Q: The target is AN1-type zinc finger protein 1-like, from Neognathae, and the binder is a nanobody.

Target: TERIYFQVFLPKGNKEKSKPMFFCSKWSIGKVVDFAASIASLKNDNNKSTSQKLRLCHTASGEALPFEHTLETWLSDKAYPLYNGGNIILEYLDNDVLFIEDTESYFS

Starting design: QVQLQESGGGLVQAGGSLRLSCAASGNIDSDYFMGWYRQAPGKEREFVAGIIDGDTLYADSVKGRFTISRDNAKNTVYLQMNSLKPEDTAVYYCAAIDFDTGDYYWGQGTQVTVSS

Modelled complex:
Amino acid sequence: TERIYFQVFLPKGNKEKSKPMFFCSKWSIGKVVDFAASIASLKNDNNKSTSQKLRLCHTASGEALPFEHTLETWLSDKAYPLYNGGNIILEYLDNDVLFIEDTESYFS
Amino acid sequence: QVQLQESGGGLVQAGGSLRLSCAASGNIDSDYFMGWYRQAPGKEREFVAGIIDGDTLYADSVKGRFTISRDNAKNTVYLQMNSLKPEDTAVYYCAAIDFDTGDYYWGQGTQVTVSS
């Protein structure tokens, strides 16, 4: 099973801006989020009834990746594939919000 | 089935060092992420350090002071803790994560107390 390395950009306001991490390509996005939150010491109430969820988001499109997808689905897919060694964003989004409008602000 | 047993905790003066050990039993292989978490009174359990197949991750608060290592022949993971501070006081838990499934296994914890 392939290990996938990302520079993970953390929620706005976090002391650390980003952190290198690695994940299993066969993990669900939900497991990726859980592991990343653990490594970065982020509050993760995704298994509870809350107004926000911690989401993994694509740097180009800003799209929140569905929790039930696998990471490898996004590595092999379409116009905006994820890349091993690339960047990805971890952010709190309201439950009805499915993307980040300003992804560039995470990189500066 | 994985079982984990921590040792090496204790009382130490600020600036001192301790080495924690975690002996793993059961079907552990190189695909397991082995690591340490800690929990101070009244706080949530937080990640400290982890290792899989030579790749390491560290919490920012311990980077440069703590070193994780693994002895595959002994199925044992070590946490060398140098330059200890009172804020490092916590129960330290060994964790094993089956990297294929994402399932966690936990030890019982060992107390580390750093006094001024």

How does this design sit?

A: With each chain numbered sequentially, the binder's Phe33, Leu57 and Phe99 gather around the target's Phe22 and Phe35, and Phe99 reaches on to the target's Trp27. In CDR2, Ile52 lies against target Arg3 and Phe22, while Asp53 and Asp55 form salt bridges with that arginine. All structures and outcomes come from a structure prediction model, with nothing measured in a lab.

Q: What happens with valine in place of the binder's Ile52?

A: The candidate is disfavored by the calculation. Valine still meets target Arg3 and Phe22, but the binder's Asp55 stops packing against target Tyr5, its Phe99 leaves target Phe35, and its Glu44 loses a salt bridge to target Lys43. The shorter side chain may let the binder settle differently.

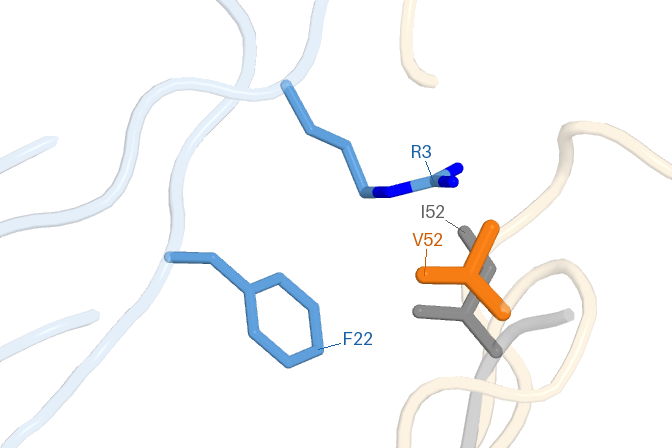
Valine in place of Ile52 near target Arg3 and Phe22, with the old side chain gray, the new one orange and target residues blue. Dashes in these pictures mark polar contacts in a single prediction; the text counts only contacts that most of the models share.

Q: And phenylalanine in place of Leu57 in CDR2, with isoleucine in place of Asp100 in CDR3?

A: That is a large predicted loss. Leu57 lay among target Phe22, Phe35 and Ile39, and Asp100 hydrogen-bonded to target Thr1. The candidate cannot be placed reliably, so its contacts are unknown and neither swap can be singled out.

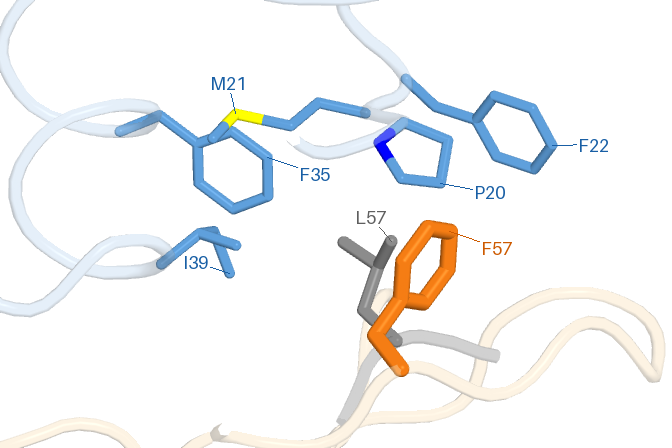
Phenylalanine in place of Leu57, with target Phe22, Phe35 and Ile39.

Q: What about asparagine in place of Asp31 in CDR1, with leucine in place of Ile52 in CDR2?

A: This candidate is predicted to bind more tightly and becomes the incumbent, the design that further swaps build on. Binder position 31 has no lasting target contact either way. Leucine keeps isoleucine's partners, target Arg3 and Phe22, while the binder's Phe99 comes off Arg3. Leucine's shape may fit better, but the contacts do not explain the gain.

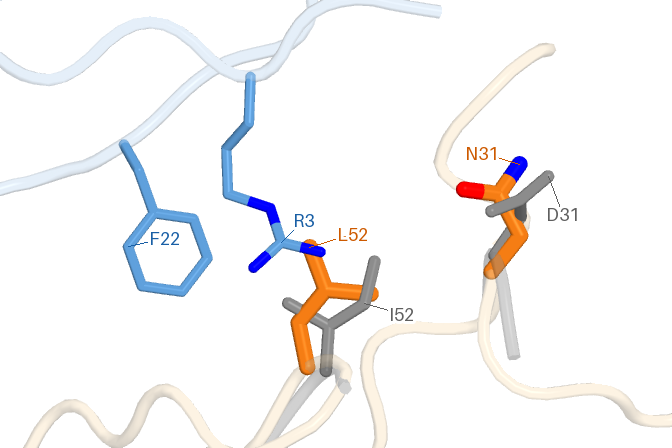
Leucine in place of Ile52 and asparagine in place of Asp31, with target Arg3 and Phe22.

Q: How does the binder fare with asparagine in place of Asp53 and glutamate in place of Thr101?

A: It underperforms the incumbent in silico. Neutral Asn53 only grazes target Arg3, giving up the salt bridge. In CDR3, Glu101 makes a backbone hydrogen bond to target Lys31, which threonine hardly reached in the incumbent. The lost charge pair may outweigh that bond.

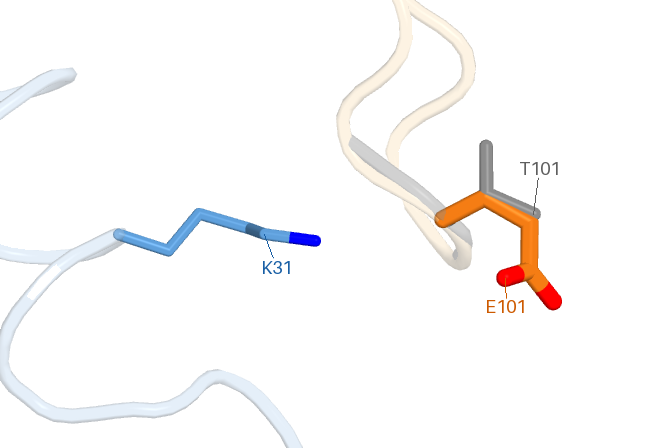
Glutamate in place of Thr101, with target Lys31.

Q: Suppose the binder takes alanine in place of Leu52 and phenylalanine in place of Tyr104?

A: The pair is computed to be unfavorable. Alanine keeps target Phe22 but trades packing against target Arg3 for a backbone hydrogen bond, and the binder's Asp53 loses its salt bridge. In CDR3, Phe104 rests on target Phe35 and Ser38, which tyrosine only brushed. Too little bulk at position 52 is a plausible cause, as with valine.

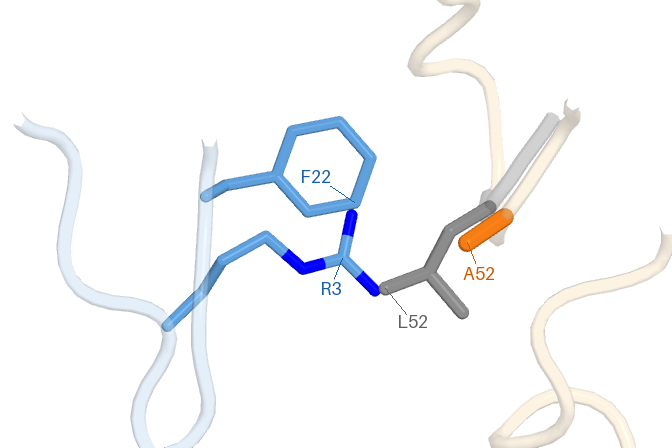
Alanine in place of Leu52, with target Arg3 and Phe22.

Q: What comes of tryptophan in place of Tyr58 in CDR2 and valine in place of Ile97 in CDR3?

A: The calculation favors them, and both join the incumbent. Trp58 keeps the backbone hydrogen bond to target Lys19, while the smaller Val97 mostly withdraws from target Phe35. Elsewhere, the binder's Phe33 gains target Ile39 and its Phe47 gains a backbone hydrogen bond to target Ser41, though its Asp100 loses the bond to target Thr1. The binder may sit more snugly against the helix, through either swap or both.

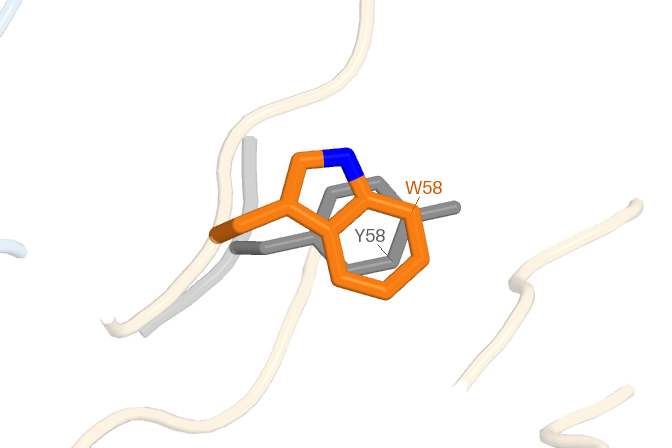
Tryptophan in place of Tyr58, with no target residue near enough to be drawn.

Q: And valine in place of the binder's Asp53, with arginine in place of its Thr101?

A: Binding is predicted to be much weaker. Valine cannot form the salt bridge to target Arg3, and Arg101 loses the backbone hydrogen bond that threonine now makes to target Lys31. Removing an acid and adding a base probably suits these positive target residues poorly.

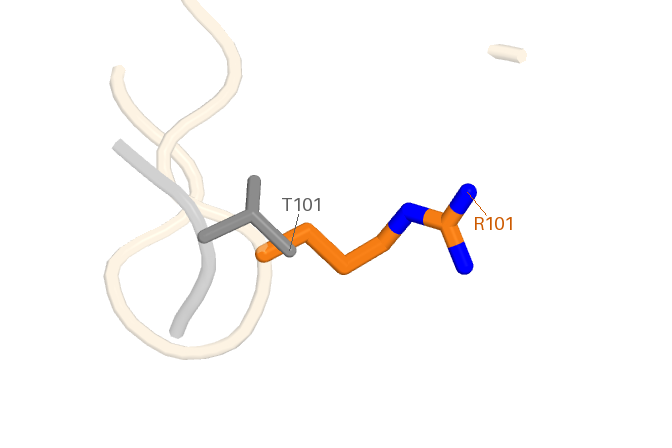
Arginine in place of Thr101, with no target residue within drawing range.

Q: What about tyrosine in place of Phe33 in CDR1 and glutamine in place of Asp103 in CDR3?

A: This candidate is strongly disfavored by the calculation. Tyr33 holds target Phe22 and Phe35 but loses Ile39, and the binder's Phe99 slips off Phe35. Gln103 drops aspartate's faint contact with target Lys31. A hydroxyl may be unwelcome in the hydrophobic patch, though the lost charge could also matter.

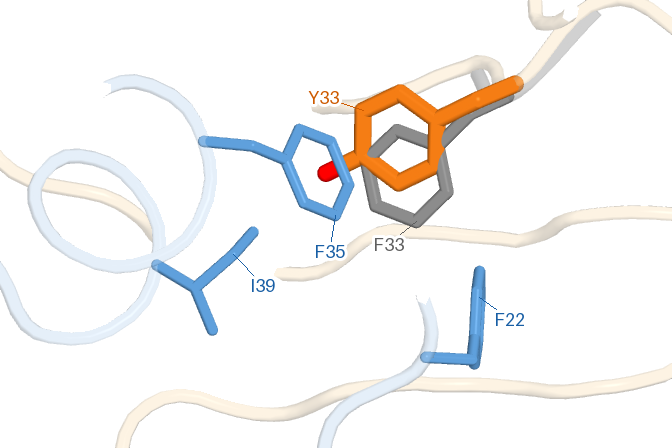
Tyrosine in place of Phe33, with target Phe22, Phe35 and Ile39.

Q: What does alanine in place of Gly102 do in CDR3?

A: It outperforms the incumbent in silico and is carried forward. Glycine scarcely reached target Trp27 and Lys31, whereas alanine nestles against both. Its methyl group probably fills a small gap beside the ring and the lysine's hydrocarbon stem, and may also steady the loop.

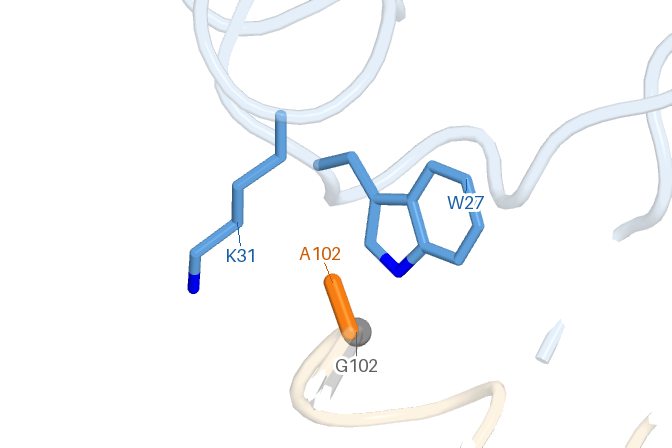
Alanine in place of Gly102, with target Trp27 and Lys31.

Q: And tryptophan in place of the binder's Tyr104?

A: Predicted binding is essentially unchanged, so the incumbent stays. Tyrosine's hydrogen bond to target Ser38 gives way to packing against target Phe35 and Ser38, apparently an even trade.

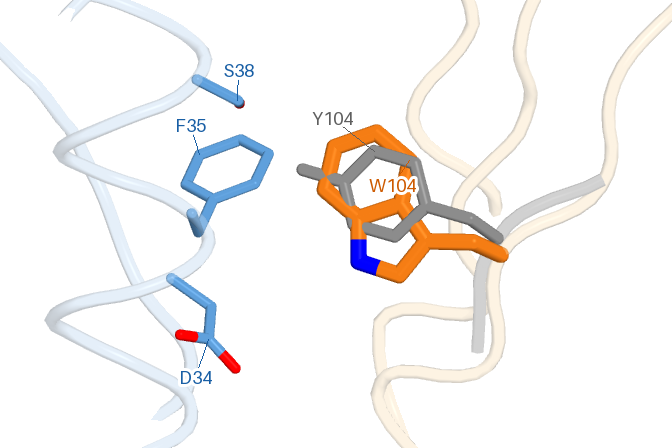
Tryptophan in place of Tyr104, with target Asp34, Phe35 and Ser38.

Q: What if tryptophan in place of Tyr104 comes with leucine in place of Phe99, in the same loop?

A: Then there is a large predicted loss. Trp104 packs as it did alone. Phe99 spanned target Phe22, Phe23, Cys24, Trp27 and Phe35, but leucine keeps only the packing and backbone hydrogen bond with Trp27. Since the tryptophan was neutral by itself, the missing ring at 99 is the likely cause.

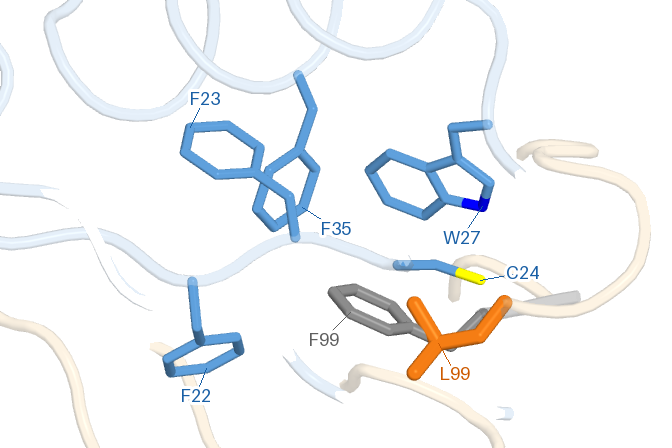
Leucine in place of Phe99, with target Phe22, Phe23, Cys24, Trp27 and Phe35.

Q: How about serine in place of the binder's Asp55, together with leucine in place of Phe99?

A: That is computed to be highly unfavorable. Leu99 again holds only target Trp27. Serine preserves the hydrogen bond to target Tyr5, but loses the salt bridge to target Arg3 and the packing against Tyr5 and Phe22. Its own cost cannot be separated from leucine's.

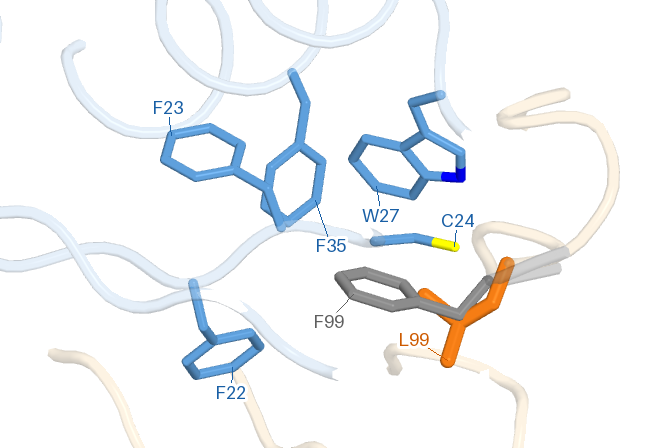
Leucine in place of Phe99 in this candidate, with target Phe22, Trp27 and Phe35.

Q: And phenylalanine in place of the binder's Tyr104, by itself?

A: The calculation puts it about level with the incumbent, and tyrosine stays. Lacking the hydroxyl, the ring leans on target Ser38 without a hydrogen bond, so that bond seems dispensable. This also points to Ala52 as the problem in the earlier pairing.

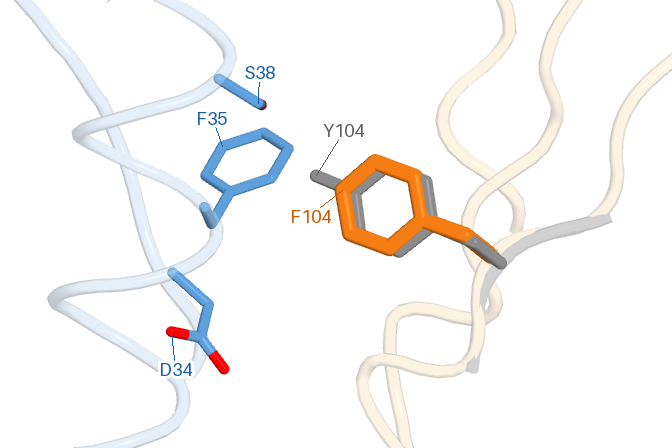
Phenylalanine in place of Tyr104, with target Asp34, Phe35 and Ser38.

Q: What follows from tyrosine in place of the binder's Asp100?

A: It makes no appreciable difference in silico and is not kept. Aspartate only skimmed target Thr1 and Trp27. Tyrosine makes a backbone hydrogen bond to Trp27 but adds no packing, suggesting that the side chain here contributes little.

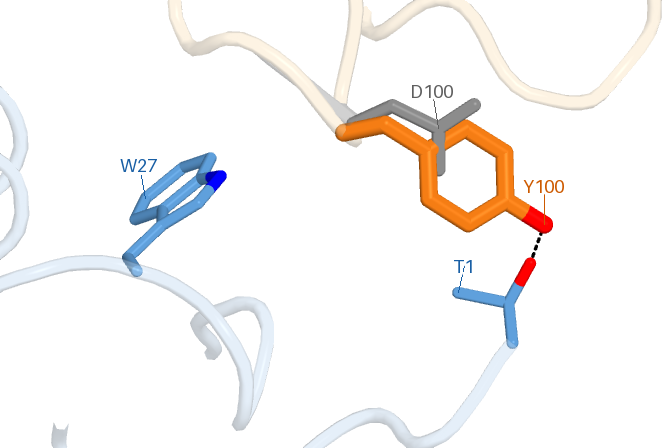
Tyrosine in place of Asp100, with target Thr1 and Trp27.

Q: What about isoleucine in place of the binder's Phe33?

A: The candidate is predicted to bind more weakly. Isoleucine reaches target Phe22 and Phe35 but no longer Ile39. The binder's framework loosens too, as Tyr37 stops packing against target Ser38 and Phe47 loses its bond to target Ser41. Hydrophobicity alone seems insufficient without the ring's reach.

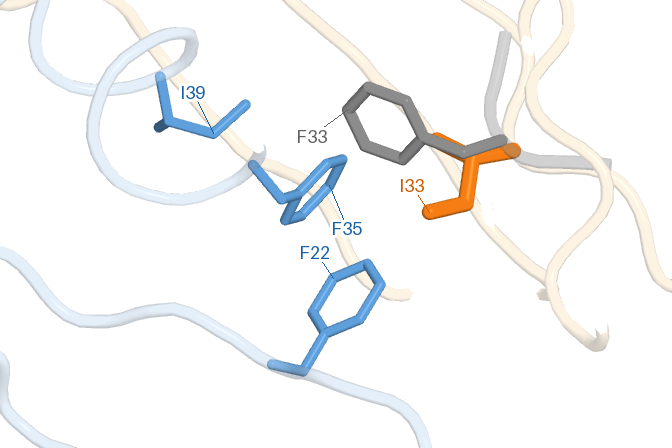
Isoleucine in place of Phe33, with target Phe22, Phe35 and Ile39.

Q: And within CDR2, threonine in place of Leu52 plus isoleucine in place of Leu57?

A: They underperform by a wide margin in silico. Thr52 still lies against target Arg3 and Phe22 and hydrogen-bonds to the arginine, while Ile57 keeps target Phe22 and Ile39, so the contacts leave the loss unexplained. Both new side chains branch next to the backbone, which might spoil the fit.

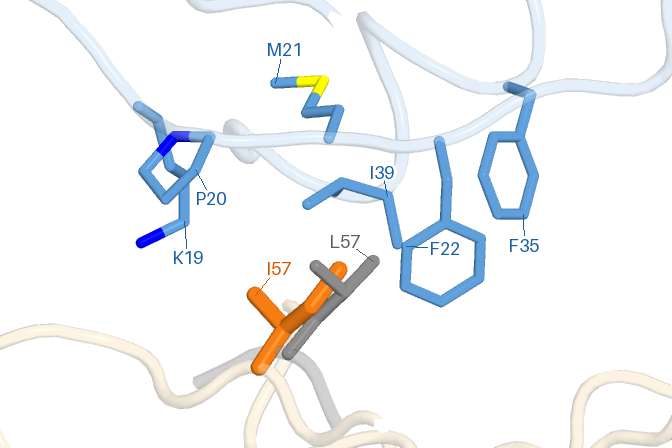
Isoleucine in place of Leu57, with target Phe22, Phe35 and Ile39.

Q: How does the binder do with leucine in place of Phe33 and tyrosine in place of Phe99?

A: The calculation disfavors it heavily. Leu33 retains target Phe22 but loses Phe35 and Ile39. Tyr99 adds a hydrogen bond to the backbone of target Phe22, yet also lets go of Phe35, and contacts with target Ser38 and Ser41 fall away elsewhere. The hold on the helix appears to weaken, though neither swap is isolated.

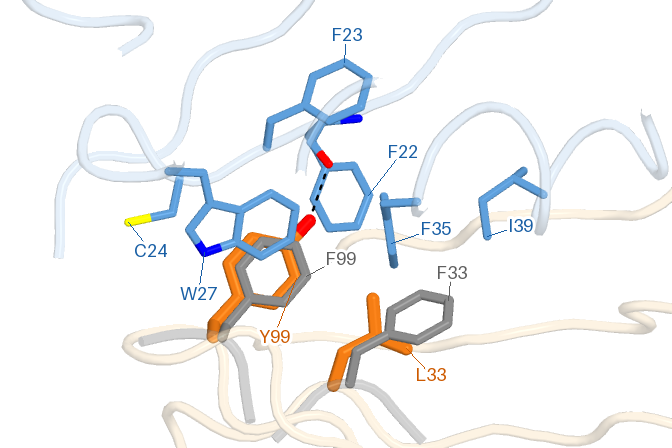
Tyrosine in place of Phe99 and leucine in place of Phe33, with target Phe22, Trp27, Phe35 and Ile39.

Q: Which design comes out best overall?

A: The incumbent carrying Asn31, Leu52, Trp58, Val97 and Ala102. It is predicted to bind far more tightly than the start, with a confidently modelled interface.

Final design: QVQLQESGGGLVQAGGSLRLSCAASGNIDSNYFMGWYRQAPGKEREFVAGILDGDTLWADSVKGRFTISRDNAKNTVYLQMNSLKPEDTAVYYCAAVDFDTADYYWGQGTQVTVSS

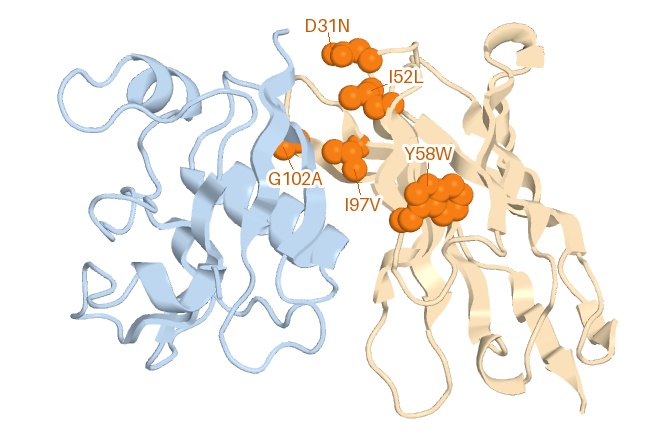
The whole final complex, with the target pale blue, the binder pale orange and side chains that differ from the start as orange spheres.

Q: So what does this target want from a binder?

A: The predictions favor close hydrophobic cover of the target's Phe22, Trp27, Phe35 and Ile39, supplied by phenylalanines at binder positions 33 and 99, leucines at 52 and 57, and alanine at 102. They also favor keeping the binder's Asp53 and Asp55 beside target Arg3. Binder position 104 accepts any of the three aromatics tried, and 100 takes aspartate or tyrosine.

The things to avoid, judging partly from paired swaps, are aliphatic or hydroxyl-bearing replacements for the two phenylalanines, smaller or beta-branched side chains in place of the leucines, and the loss of either acid facing target Arg3.